Substitutions in a minibinder against ParE

One lysine on the plasmid stabilization system protein ParE from Mucilaginibacter meets two binder side chains at once, forming a hydrogen bond with a serine and a salt bridge with an aspartate. Beside it lies a patch of leucines and isoleucines, bordered by a strand. The binder is a 75-residue minibinder with three helices. All structures and binding outcomes here are computed predictions, and none comes from experiment.

Target: MAKRRSLKIIILPTAQQDLREIVSFIAKDSPAYAKREKLLIIEIIDKLGYFPELGTIFNYKNVNARKFPFRSYLIIYRLIDDSLMEILSIHHHARSFSNNPALDTDDE

Starting binder: MTPEEREALRISEAEFEDGNEEHLRMDREELRSFLRAVKRASDKALAEGSITGLYASALWDVAFDRYEELEEAAQ

Each candidate is made from the best design so far, the incumbent, and compared with it.

Candidate 1. S57Y replaces the helix 3 serine that hydrogen-bonds to that lysine, target Lys38. The result is a far poorer predicted binder, and the starting design stays. No reliable binding arrangement emerges, probably because a tyrosine ring cannot fit where the short serine reaches its partner.

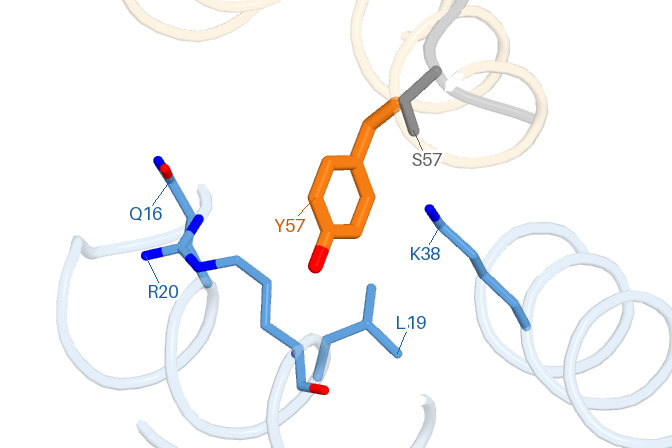
S57Y, with the old side chain in gray, the new one in orange, and target Gln16, Leu19, Arg20 and Lys38 in blue. Each close-up shows one of several predicted models, with close polar atoms joined by dashes; a bond that most other predictions lack is treated as absent in the text.

Candidate 2. S50E alters a loop serine that grazes target Ile9 and Ile11. Y55R replaces a helix 3 tyrosine that lies against target Leu39, Ile42 and Asp46, hydrogen-bonding to the last. D61F replaces the aspartate that rests on target Lys35 and pairs with Lys38. This candidate underperforms severely in silico and cannot be placed with confidence. Losing either the ring at 55 or the charge at 61 could be responsible.

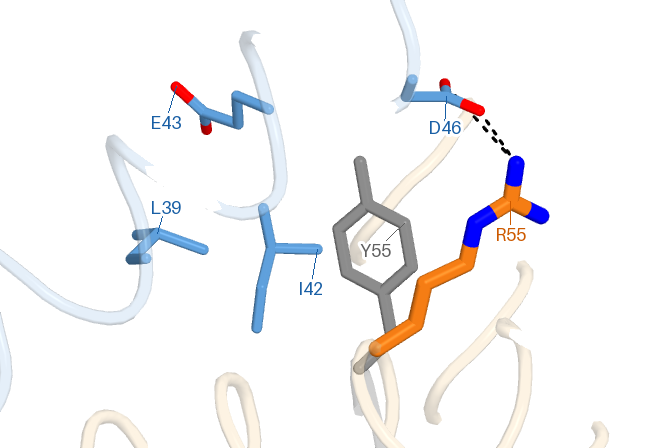
Y55R with target Leu39, Ile42, Glu43 and Asp46.

Candidate 3. D18E, E48K and V62E change one residue in each helix. Binder Glu48 brushes target Ile10, while Asp18 and Val62 have no consistent partner on ParE. The combination outperforms the incumbent in silico, and all three substitutions are carried forward. Lys48 still only brushes Ile10 and the new glutamates make no steady contact, so the contacts leave the gain unexplained.

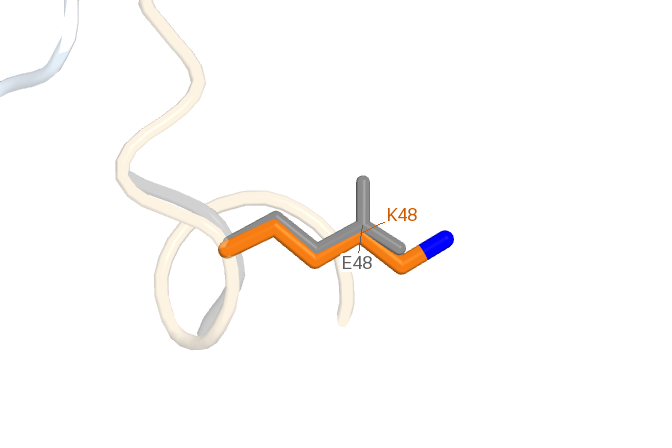
E48K, with no target residue near enough to draw.

Candidate 4. F16W enlarges the helix 1 residue resting on target Leu39, and G49W replaces the loop glycine whose backbone hydrogen-bonds to that of target Ile11. A58Q lengthens an alanine lightly touching target Lys38, Leu39 and Ile42. Predicted binding is far poorer, and the set is dropped. The complex has no dependable geometry. All three add bulk at the interface, so crowding is a plausible cause.

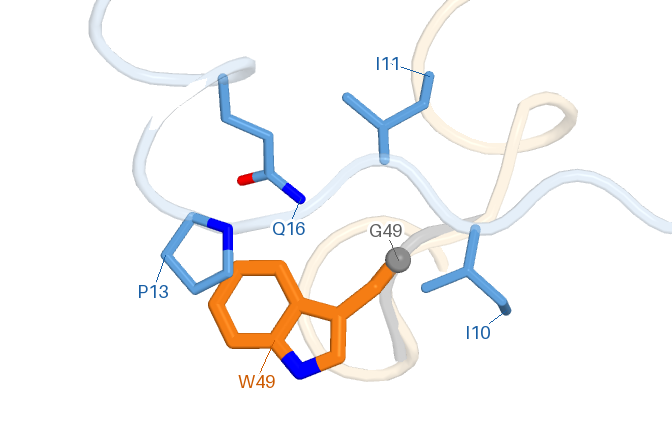
G49W with target Ile10, Ile11, Pro13 and Gln16.

Candidate 5. V38L adds one carbon to a helix 2 side chain with no regular target contact. This is a better predicted binder and becomes the incumbent. Binder Leu38 gains no partner on ParE. It may improve packing among the binder's own helices, though the interface offers no evidence for that.

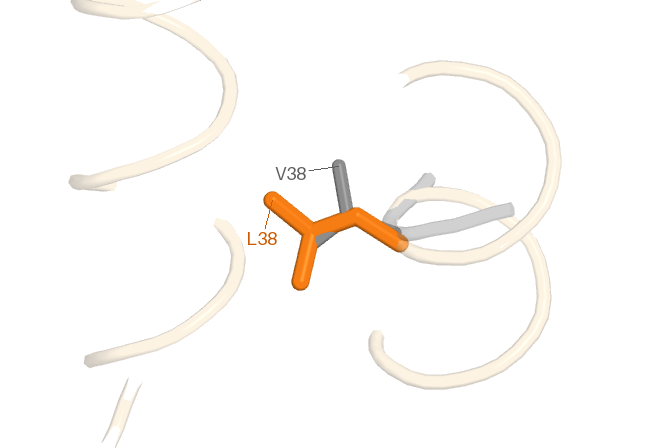
V38L, with no target residue within drawing range.

Candidate 6. L54F changes the helix 3 leucine nestled among target Ile11, Leu19 and Ile42. S57A removes the hydroxyl that bonds to target Lys38, and E62A trims a glutamate that now grazes target Lys35. The candidate underperforms by a wide margin in silico and is discarded. Its placement is uncertain, perhaps because the rigid ring fits poorly, the hydrogen bond is gone, or both.

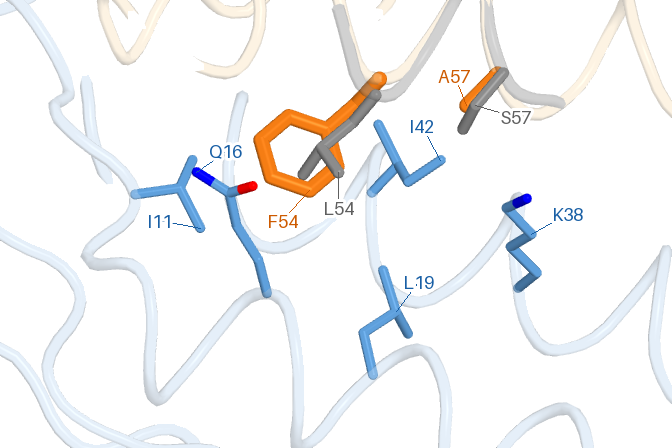
L54F and S57A laid onto the incumbent's pose, with target Ile11, Gln16, Leu19, Lys38 and Ile42.

Candidate 7. S50Y and E62Q alter residues that skim target Ile9 and Lys35, respectively, while D61E lengthens the aspartate touching target Lys35 and Lys38. Together they make a much poorer predicted binder. Binder Tyr50 settles against target Ile10, Gln62 skims target Leu39, and Glu61 keeps the Lys38 salt bridge but leaves Lys35. The binder also shifts, and its Tyr55 loses target Leu39. The new loop contact seems not to make up for the disturbance along helix 3.

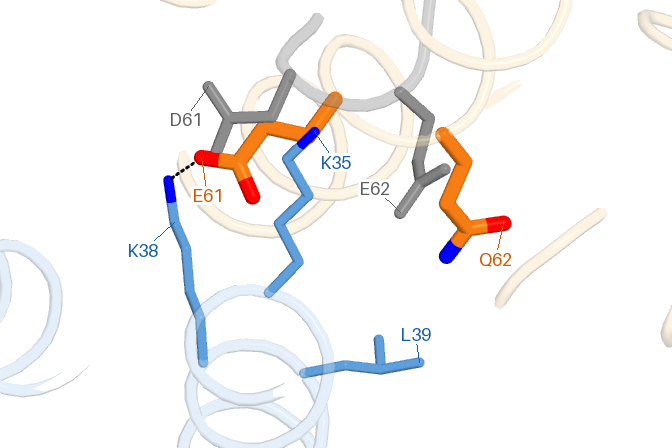
D61E and E62Q with target Lys35, Lys38 and Leu39.

Candidate 8. F16I removes the ring lying on target Leu39, and S50F enlarges the serine at the edge of target Ile9. L46Q replaces a helix 2 leucine that leans on target Gln16 and makes a backbone hydrogen bond to it. In silico, the trio greatly underperforms the incumbent. No trustworthy pose results, which may reflect lost nonpolar packing at 16 and 46 or added bulk in the loop.

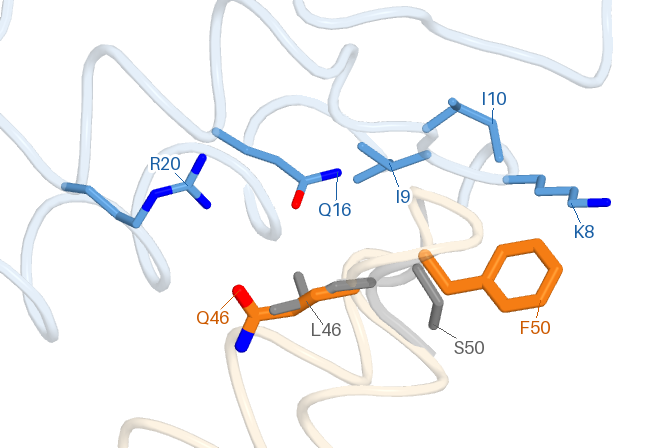
L46Q and S50F with target Lys8, Ile9, Ile10, Gln16 and Arg20.

Candidate 9. S57E puts an acid in place of the serine bonded to target Lys38, while W60Y and A63L change helix 3 residues without stable target contacts. The candidate is a poorer predicted binder and is not kept. Binder Glu57 forms a salt bridge with Lys38, but binder Asp61 loses its contact with target Lys35, and Tyr60 and Leu63 gain nothing. Two acids may be competing for one lysine, although the other substitutions could also matter.

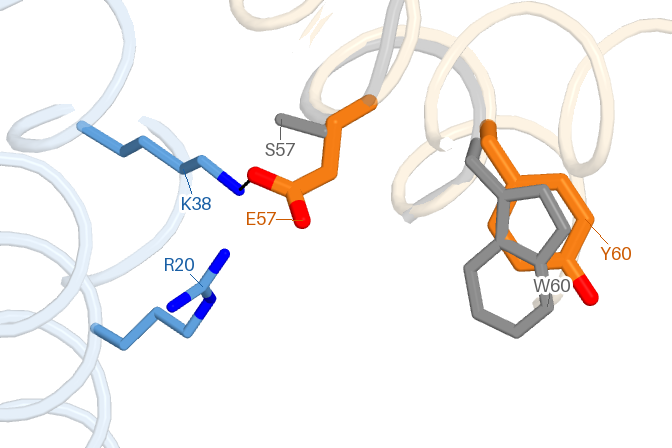
S57E and W60Y with target Arg20 and Lys38.

Candidate 10. D61Y alone replaces the aspartate that lies against target Lys35 and forms a salt bridge with Lys38. It underperforms heavily in silico. The binder finds no well-defined position, suggesting that a large neutral ring cannot stand in for a compact negative charge beside these lysines.

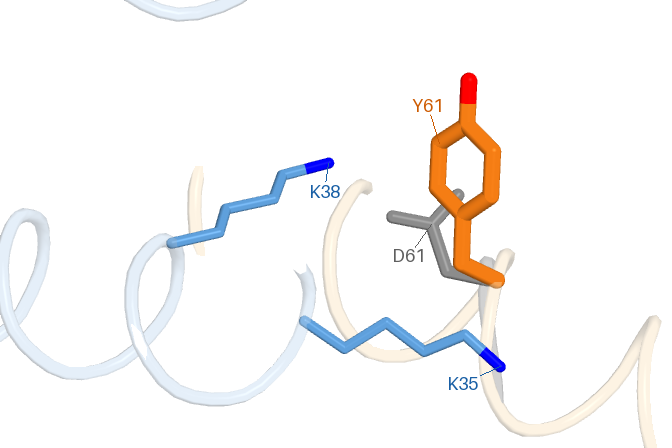
D61Y laid onto the incumbent's pose, with target Lys35 and Lys38.

Candidate 11. S33R introduces a long, positive side chain at a helix 2 position with no persistent target contact. Predicted binding is about the same, so the incumbent stays. Binder Arg33 does not engage ParE either, which probably explains the tolerance.

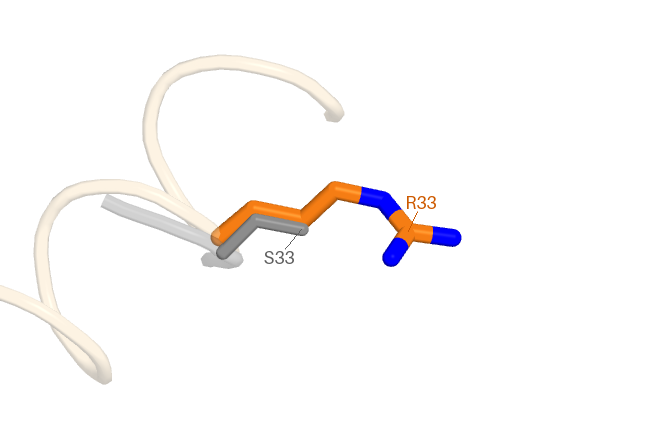
S33R, with no target residue close enough to show.

Candidate 12. L46K puts a charge on the residue next to target Gln16. Y55F removes the hydroxyl bonded to target Asp46 from a ring that also contacts Leu39, Ile42 and Glu43. D61E extends the acid beside target Lys35 and Lys38. A far poorer predicted binder results, with no credible pose. The lost hydrogen bond may contribute, and D61E is suspect because candidate 7 shares it, but no substitution is isolated.

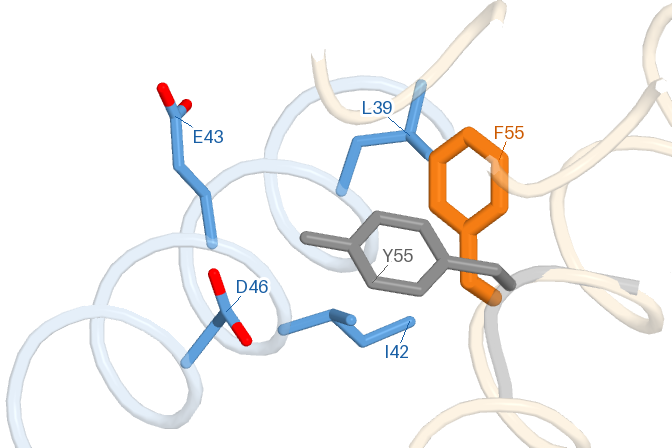
Y55F with target Leu39, Ile42, Glu43 and Asp46.

Candidate 13. E15Y, K39R and E72A fall in helices 1, 2 and 3, at residues lacking steady contact with ParE. The set outperforms the incumbent in silico and replaces it. None of the new side chains acquires a target partner. Removing two negative charges may ease repulsion within this acidic binder, but the contacts do not account for the result.

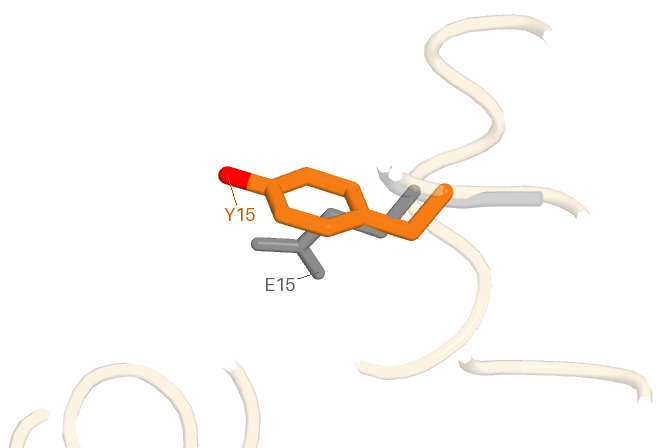
E15Y, with no target residue near enough to appear.

Candidate 14. H23F in a loop and S42A in helix 2 alter residues with no consistent target partner, and K48Q replaces the lysine brushing target Ile10. The candidate is roughly level with the incumbent in silico and is not adopted. Binder Gln48 keeps the faint contact while Phe23 and Ala42 add none, consistent with peripheral roles.

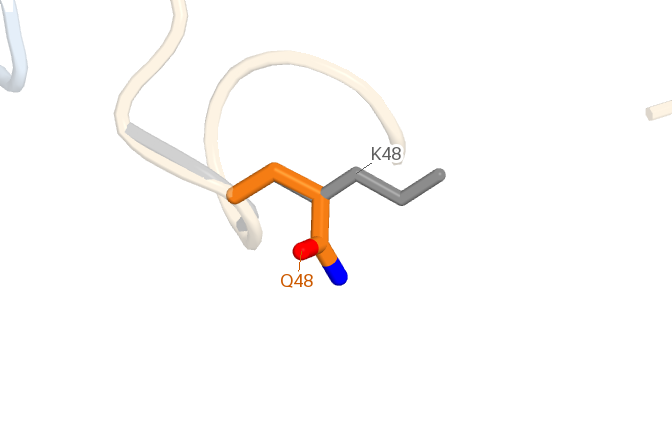
K48Q, with no target residue in drawing range.

Candidate 15. K48E restores the starting glutamate at the binder position grazing target Ile10. Predicted binding is essentially unchanged, and Lys48 is retained. Glu48 makes the same light contact, so charge here appears to matter little. The gain in candidate 3 may therefore owe more to D18E or V62E, though the surrounding sequence now differs.

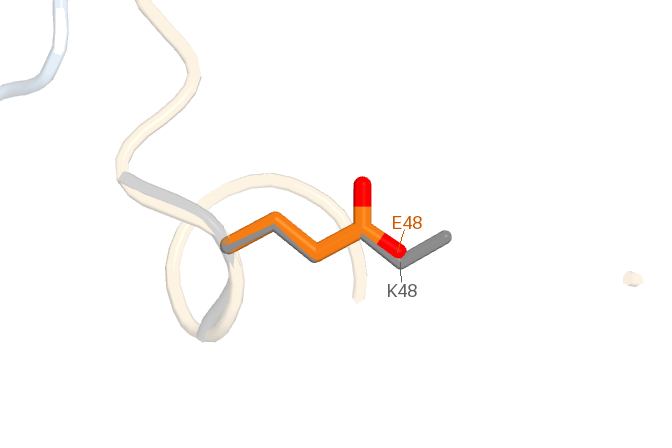
K48E, with no target residue close enough to draw.

Candidate 16. K48H changes that same residue near target Ile10, and L54H replaces the leucine among target Ile11, Leu19 and Ile42. D65E lengthens the helix 3 aspartate paired with target Lys35. This candidate underperforms sharply in silico, and its binding geometry is unresolved. A polar histidine among three hydrophobic side chains is a likely cause, although the longer acid may contribute.

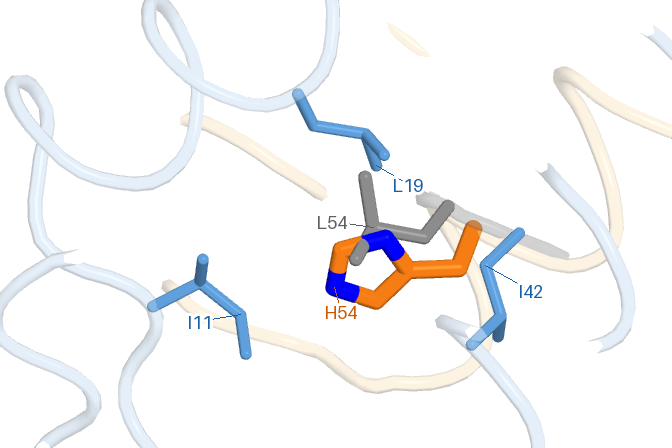
L54H laid onto the incumbent's pose, with target Ile11, Leu19 and Ile42.

Candidate 17. L46D replaces the leucine on target Gln16, and I51L moves the branch point of a side chain against target Ile42, Ile45 and Asp46. L54P puts proline at the position facing target Ile11, Leu19 and Ile42. The outcome is a much poorer predicted binder, with no reliable placement. Proline lacks the amide hydrogen used in helical bonding and may distort helix 3, while the other two substitutions could disturb packing.

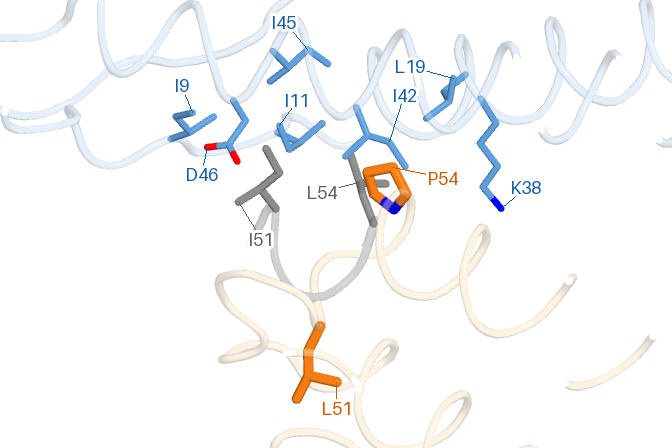
L54P and I51L laid onto the incumbent's pose, with target residues including Ile11, Leu19, Ile42, Ile45 and Asp46.

The best design overall is candidate 13, which carries E15Y, D18E, V38L, K39R, E48K, V62E and E72A. It is a far better predicted binder than the start, and its interface is modelled with confidence.

Final binder: MTPEEREALRISEAYFEEGNEEHLRMDREELRSFLRALRRASDKALAKGSITGLYASALWDEAFDRYEELEAAAQ

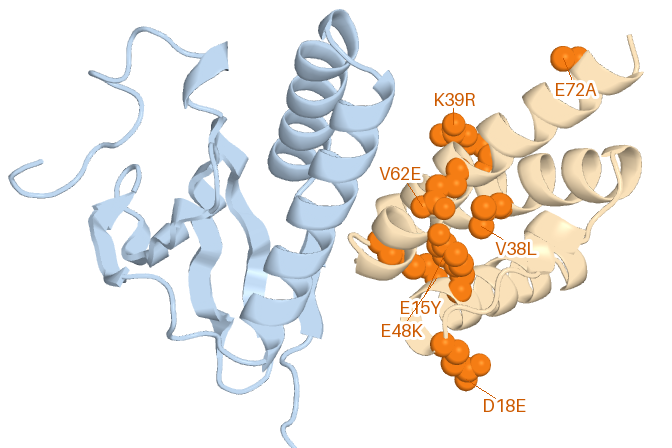
The whole final complex, with the target in pale blue, the binder in pale orange, and side chains that differ from the start as orange spheres.

Against ParE, the predictions favor a helix with fitted hydrophobic side chains followed by short polar ones. Binder Ile51 and Leu54 supply branched aliphatic groups to the patch of target Ile11, Leu19, Ile42 and Ile45. Binder Tyr55 offers a ring to target Leu39 and Ile42 and a hydroxyl to Asp46. Further along, the small hydroxyl of Ser57 and the short acids Asp61 and Asp65 meet target Lys38 and Lys35. Around this helix, binder Phe16 covers target Leu39, Leu46 rests on target Gln16, and Gly49 bonds to the target strand at Ile11.

Every candidate that alters one of these binder residues underperforms in silico, although only positions 57 and 61 are tested alone. The predictions thus argue against tyrosine at those two and, less directly, against longer acids facing the lysines, bulk in the loop at 49 and 50, and rings or proline at 54. They favor keeping the contact face intact and varying residues with little or no target contact, where all the predicted gains arise.